Residue replacements in a minibinder against a class I SAM-dependent methyltransferase

The target is a class I SAM-dependent methyltransferase from Cyanophyceae.

Target sequence: MATTIFTPDPTLFQGAAWYYARYRSRYPQALFDLLADLFNLDSAERLLDLGCGAGLVAIPFSNQFAEVVAIDPDAEMLQEAQAEAKTLGINHIRWIQDRAESISPELGQFRLATFGRSFHWMQRELVLEKLSPLLSEGGGIAILKTGDDPWNSSLP

Starting binder sequence: MSEDKDIKVEEIEDMHVIKWKGKSEKLAKKLFQRFVDELEDADIFVLSIGGKWLIVVFDDSDPEEFIEEFERALEELEEEEEEEE

Predicted complex (target, then binder):
């Protein structure tokens, strides 16, 4: 049965979330600069970060936007992200515990929507269909699949 | 292999950046959807709505195999559109 695969040790899970926040992602600054240039960001637009996790995109990218809406179903990841944002003095990120499939027009319009590695866990076609009307003119999407994949290579 | 006028590859710091600007937003979306699920090793995919371009970034792997597959897929999709007239 697919439901009997793996049950992690509770202490490992607590450490695993911290490990993911620390290790999973340092996107190079050149990437954020490229995206800012491509979408002509001037700190007046909004970012939607779907599957935001511990905020590895939302937090470092936030100074390019007037507001960031960051959505993830995992409450522990959001708690880690909120704590880090607070430490950094970042106050314009709205953290929402929800699935990406639940986005709706009430969120408003966004210049850019980002997806981390969680994109393949989503009902992708449904999310893209719901997302399309939320993108402002000239807006777009970026799927960010980090090269540091702890499941593929780096764990001995 | 085609003349690669539509595909630009450059290296920025440690990243390999492949930029393709298409003539059709429909074609750009088809290519995006085809590759976003099939390339597990690509690091970043960007699609600009309205700008009709697709950008793929590799930060720790050689993009050559992707470029070959991309050119093949582009030819196939262009032929499909011609046959649907």
């Amino acid at each position: 049965m697919a439901t009997t695969i793996f049950t992690p040790d509770p202490t490992l899970f607590q450490g695993a979330a911290w490990y993911y926040a620390r290790y999973r992602s340092r996107y190079p600054q050149a990437l954020f600069d490229l995206l800012a240039d491509l979408f002509n960001l001037d700190s007046a637009e909004r970012l939607l970060d779907l599957g935001c996790g511990a905020g590895l995109v939302a937090i470092p990218f936030s100074n390019q936007f007037a507001e960031v809406v960051a959505i993830d179903p995992d409450a522990e990841m959001l708690q880690e992200a909120q704590a880090e944002a607070k430490t950094l003095g970042i106050n314009h990120i709205r953290w929402i515990q929800d699935r990406a499939e639940s986005i709706s027009p009430e969120l408003g319009q966004f210049r850019l929507a980002t997806f981390g590695r969680s994109f393949h866990w989503m009902q992708r076609e449904l999310v893209l269909e719901k997302l399309s009307p939320l993108l402002s003119e000239g807006g777009g999407i970026a799927i960010l699949k980090t090269g540091d994949d702890p499941w593929n290579s780096s764990l001995p | 292999m085609s003349e690669d006028k539509d595909i630009k590859v450059e290296e920025i710091e440690d990243m390999h950046v492949i930029k393709w600007k298409g003539k059709s937003e429909k074609l750009a979306k088809k290519l995006f959807q085809r590759f976003v699920d099939e390339l597990e090793d690509a690091d970043i995919f960007v699609l600009s709505i309205g700008g009709k371009w697709l950008i793929v970034v590799f930060d720790d792997s050689d993009p050559e195999e992707f470029i070959e597959e991309f050119e093949r897929a582009l030819e196939e999709l262009e032929e499909e559109e011609e046959e649907e007239e």

All structures and binding effects described here, however plausible, are computed rather than measured.

1. The first mutant is A42->R/F45->L. Binder A42 grazes target K145, while F45 rests against K145 and pairs its backbone with target I143. As far as predicted binding goes, the pair is detrimental. No reliable pose emerges to explain why, and the starting design is kept.

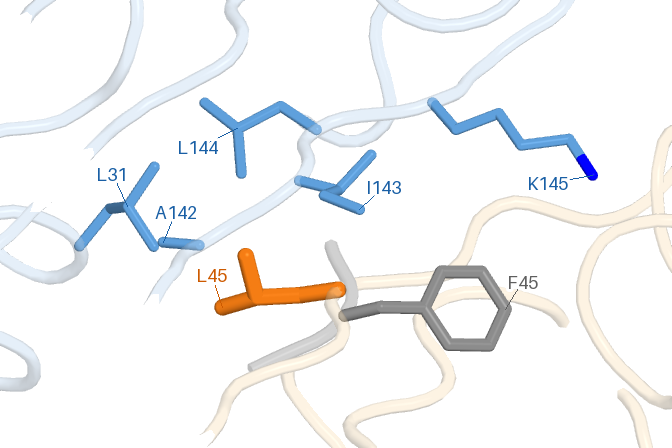
F45->L near target I143 and K145, with the old side chain gray, the new one orange and target residues blue. Each close-up shows one of several predicted models, with close polar atoms joined by dashes; the text counts only contacts that most of the models share.

2. In L47->I/I55->V, binder L47 starts with a backbone hydrogen bond to target I141, and I55 lies against target L38. The pair can be thought of as a predicted upgrade to binding, and it is carried forward. Both contacts persist, I47 adds packing against I141, and binder I49 reaches target L135. A closer hydrophobic fit may be responsible, though neither replacement is tested alone.

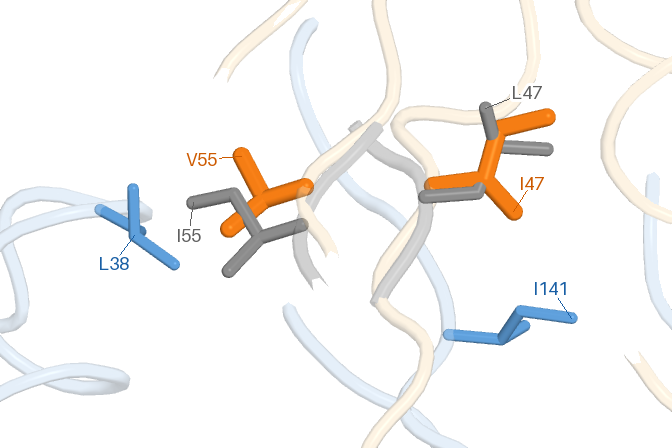
L47->I/I55->V with target L38 and I141.

3. E40->Y/D43->N alters a binder loop where E40 has no stable partner, while D43 pairs with the backbone of target K145 and touches T146. For modelled binding, the change is highly beneficial, giving a new best design so far. Y40 only brushes target K145 and G147, while N43 keeps T146 and hydrogen-bonds to the G147 backbone. The pose shifts, and binder I44 leaves target L31 and L144 to pair with K145. The binder strand thus appears to slip by one residue, turning different side chains toward the target's hydrophobic surface, which may explain the gain.

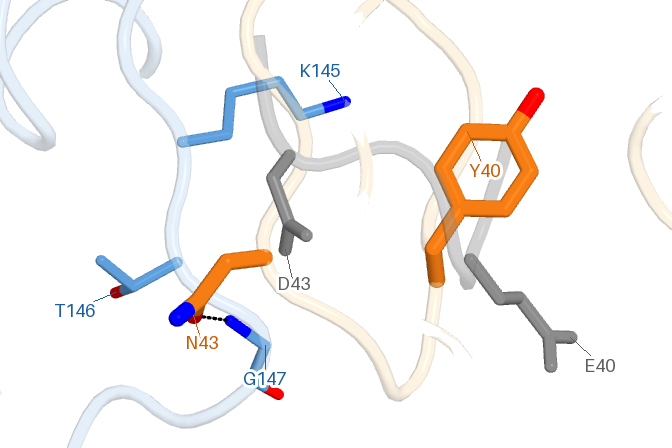
E40->Y/D43->N with target K145, T146 and G147.

4. Q33->L/I49->K replaces a glutamine that skims target L128 and an isoleucine seated on target L38 and F39. The prediction is that it leaves the binder holding less tightly. In a shifted pose, K49 hydrogen-bonds to the backbones of target S132, L135 and G139, and binder I44 returns to its earlier partners. Losing a hydrophobic anchor may let the strand slide back.

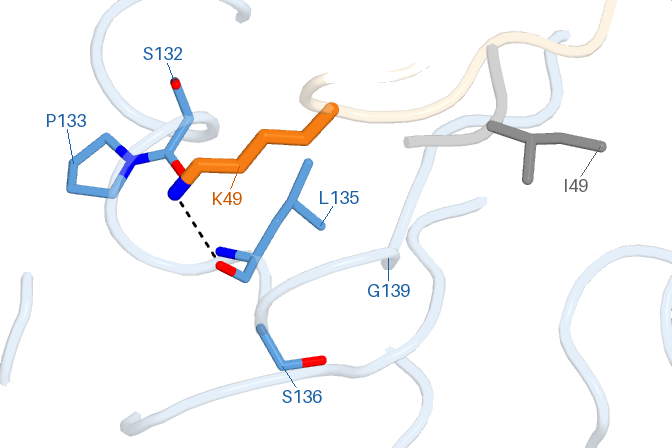
I49->K with target S132, L135 and G139, the old binder overlaid on the new pose.

5. In V36->A/F45->N, binder V36 contacts target F119, I143 and K145, and F45 lies against target Y27, L31 and L144. This mutant is expected to bind about equally well, and it is not retained. A36 hardly reaches its partners, while N45 loses Y27 but hydrogen-bonds to target T146 and the K145 backbone. The new polar bonds may offset the lost packing.

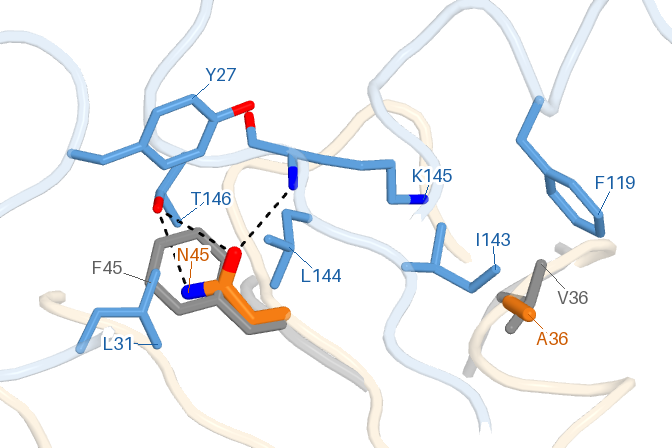
V36->A/F45->N with target Y27, F119, K145 and T146.

6. E38->Y/I47->L changes binder E38, whose backbone bonds to target K145, and I47, which nestles among target L35, L38, F39 and A142. In terms of computed binding, the mutant is impaired. Y38 finds no lasting contact, and L47 merely grazes target I141. The shifted strand may need isoleucine's shape here, although the lost K145 bond could also matter.

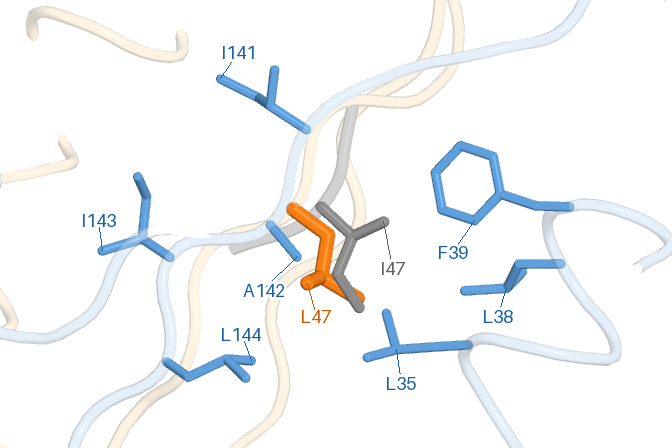
I47->L with target L35, L38, F39 and A142.

7. In E13->M/S48->Y, binder E13 leans on target A30, and S48 pairs its backbone with target I141. As far as predicted binding goes, the combination is severely detrimental. The binder cannot be placed with confidence, so contacts offer no explanation.

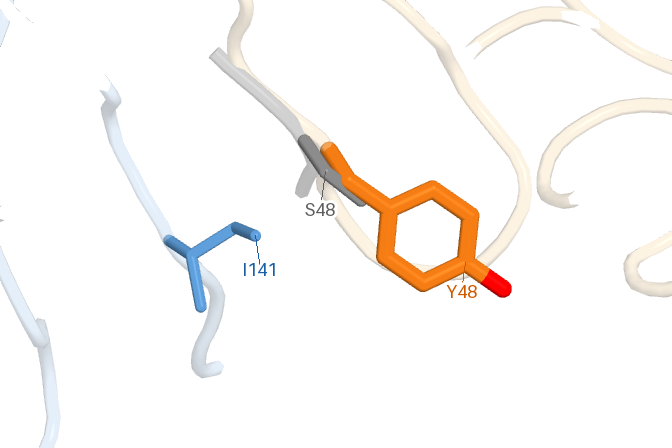
S48->Y beside target I141.

8. L39->H/V55->L replaces binder L39, which lacks a steady partner, and V55, which touches target L38. It amounts to a large predicted downgrade. H39 scarcely meets target K145, L55 loses L38, and binder V17 parts from target L34. Since isoleucine and valine both keep the L38 contact, position 55 may prefer a β-branched residue, as strands often do.

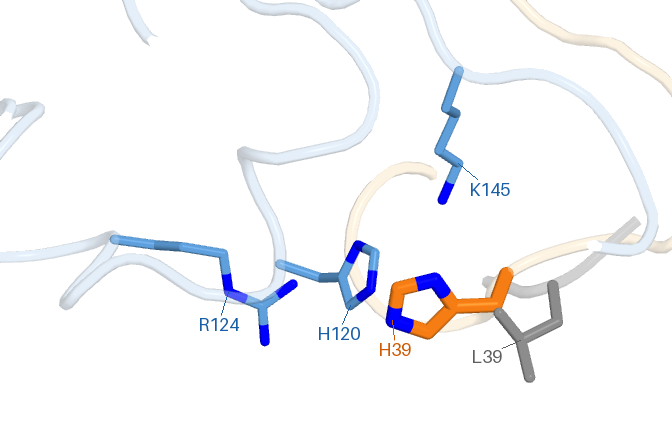
L39->H with target H120, R124 and K145.

9. D37->E/I47->V involves binder D37, salt-bridged to target R124, and I47, set among target L35, L38, F39 and A142. For modelled binding, it is very harmful. E37 keeps the bridge, but V47 trades its packing for a backbone bond to target I141 as the earlier strand pairing returns. Valine may be too small to hold the strand in place.

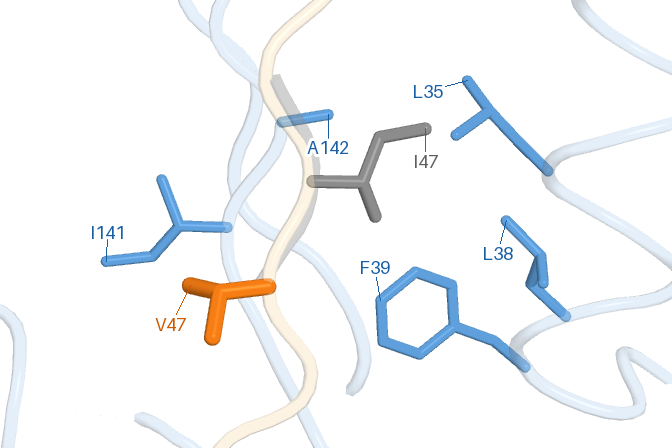
I47->V with target L35, L38, F39 and I141.

10. In D41->Y/G50->Q, binder D41 brushes target G147, and G50 pairs with the backbone of target G139. The pair is expected to leave binding much weaker. The pose moves, Y41 grazes target N152, Q50 bonds to the backbone of target G138, and binder I47 loses target F39. Glycine's flexibility may be needed where the strand ends.

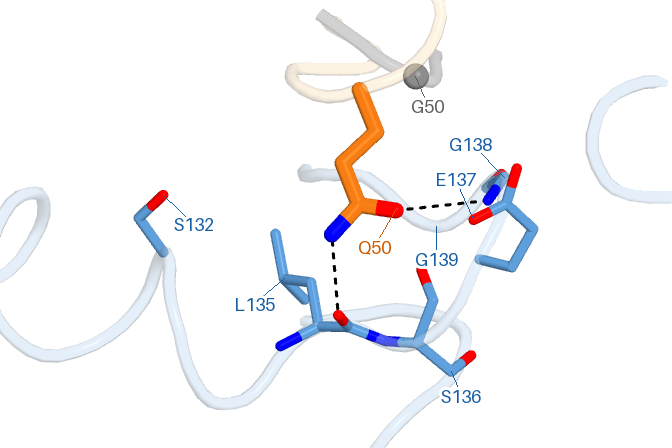
G50->Q with target G138 and G139.

11. D37->E/V46->M alters the binder's salt bridge partner for target R124 and its backbone partner for target I143. This mutant is predicted to bind far worse. M46 keeps the pairing, but E37 hardly contacts R124, and binder V36 and E38 lose their bonds to target K145. Both mutants carrying E37 fare badly, hinting that the shorter aspartate fits better, though neither isolates it.

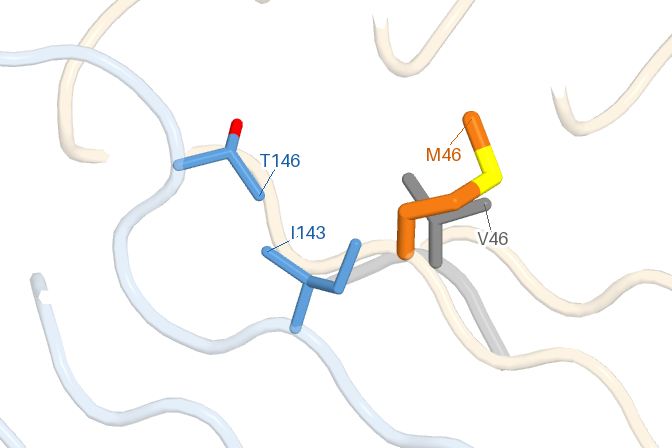
V46->M with target I143 and T146.

12. In Q33->L/S48->L, binder Q33 lightly touches target L128, and S48 pairs with the backbone of target I141. Computed binding is improved, and this becomes the best design so far. Both leucines make the same contacts as their predecessors, which leaves the gain unexplained. Nonpolar side chains may simply suit these hydrophobic neighbors.

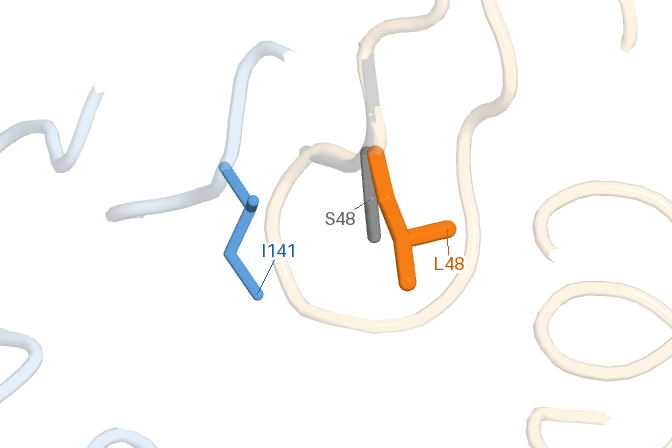
S48->L beside target I141.

13. F32->Y/E38->D changes binder F32, which covers target I141 and I143, and E38, whose backbone bonds to target K145. As far as predicted binding goes, it is strongly detrimental. Y32 exchanges I141 for target F119, D38 has no stable contact, and the backbone of binder F35 also loses a bond to K145. The added hydroxyl may suit this nonpolar patch poorly, or the loop may be disturbed.

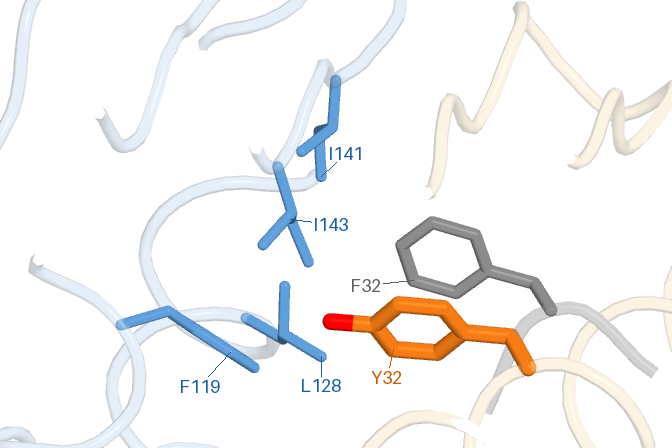
F32->Y with target F119, I141 and I143.

14. In M15->H/L54->Y, binder M15 rests on target A30 and L31, while L54 has no regular target contact. The pair represents a major downgrade in modelled binding. Neither new residue engages the target, and binder F35, V36 and E38 lose their bonds to target K145. Polar histidine is probably a poor substitute for flexible, nonpolar methionine against this helix.

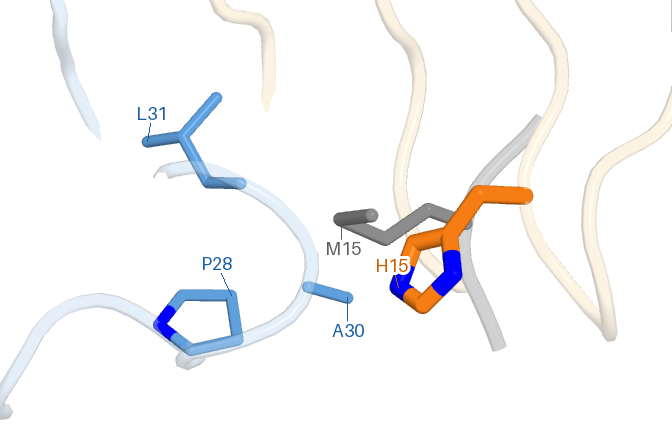
M15->H with target P28, A30 and L31.

15. F32->W/D41->E replaces the binder ring on target I141 and I143 and an aspartate that skims target G147 and D148. For predicted binding, it is very harmful. W32 keeps both partners and adds target F119 and L128, while E41 disengages and binder F35 loses its bond to target K145. The larger ring may displace the binder helix despite its extra contacts.

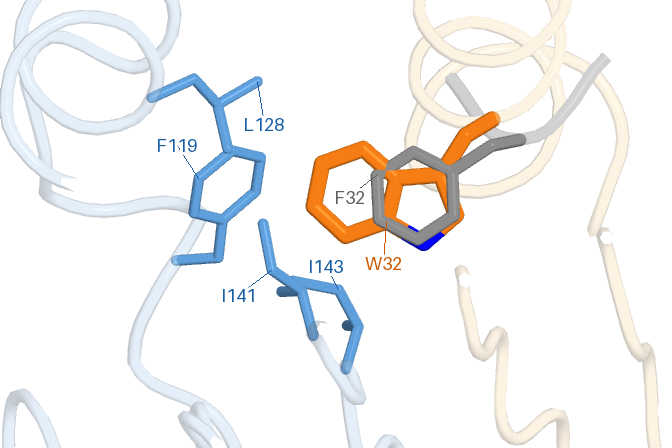
F32->W with target F119, L128, I141 and I143.

16. In F45->N/P63->V, binder F45 contacts target Y27, L31 and L144, and P63 has no steady partner. The pair is expected to loosen binding. N45 again trades Y27 for hydrogen bonds to target K145 and T146, while binder F35, V36 and E38 release K145. Because N45 is tolerated in mutant 5, the proline's loss or the changed background may be responsible.

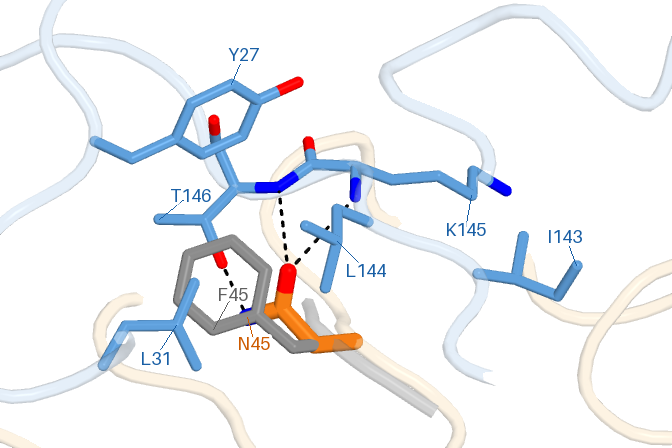
F45->N with target Y27, K145 and T146.

17. Y40->L/I49->H changes binder Y40, which brushes target K145 and G147, and I49, which sits on target L38 and F39. The mutant is predicted to bind much worse. L40 loses contact, H49 keeps both partners and bonds to the L38 backbone, and binder F35, V36 and E38 lose their bonds to K145. That last loss may outweigh the new bond.

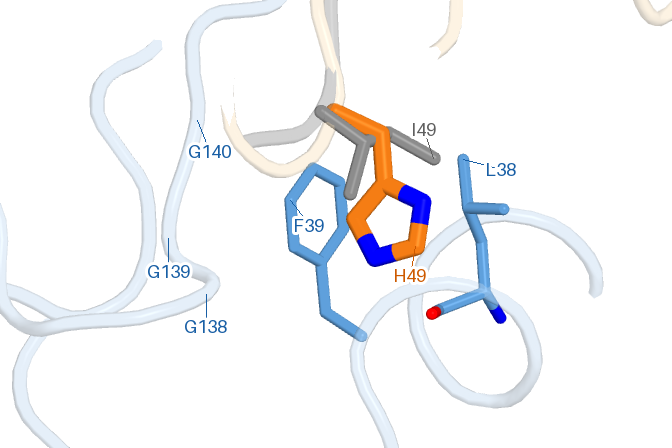
I49->H with target L38 and F39.

The best design overall is mutant 12, which carries Q33->L/E40->Y/D43->N/L47->I/S48->L/I55->V and is predicted to bind far better than the starting design.

Final binder sequence: MSEDKDIKVEEIEDMHVIKWKGKSEKLAKKLFLRFVDELYDANIFVILIGGKWLVVVFDDSDPEEFIEEFERALEELEEEEEEEE

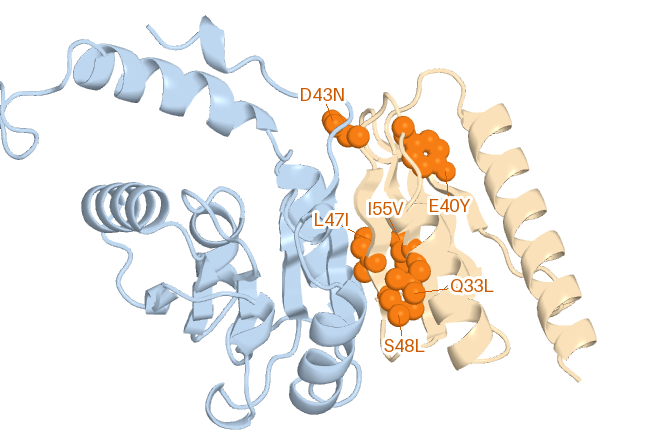
The final complex, with the target pale blue, the binder pale orange and the replaced side chains as orange spheres.

The predictions favor a binder strand and adjoining loop whose residues 44, 46, 48 and 50 pair with the backbones of target K145, I143, I141 and G139. This alignment lays binder F45, I47 and I49 on the hydrophobic surface that includes target L31, L35, L38 and F39. It arrives with binder Y40 and N43 together, and seems best served by isoleucine at 47 and 49 and glycine at 50, while 45 can tolerate asparagine in one setting. Leucines at 33 and 48 help as a pair.

Around the strand, the predictions favor nonpolar binder residues M15, V17 and V55 against the target helix, F32 and V36 on target I143, and D37 bridging to target R124. They also favor keeping the backbone bonds from binder residues 35, 36 and 38 to target K145. They argue against tyrosine or tryptophan at binder position 32, histidine at 15, glutamate at 37, tyrosine at 48, lysine or histidine at 49, and leucine at 55. Each of these preferences is inferred from paired replacements.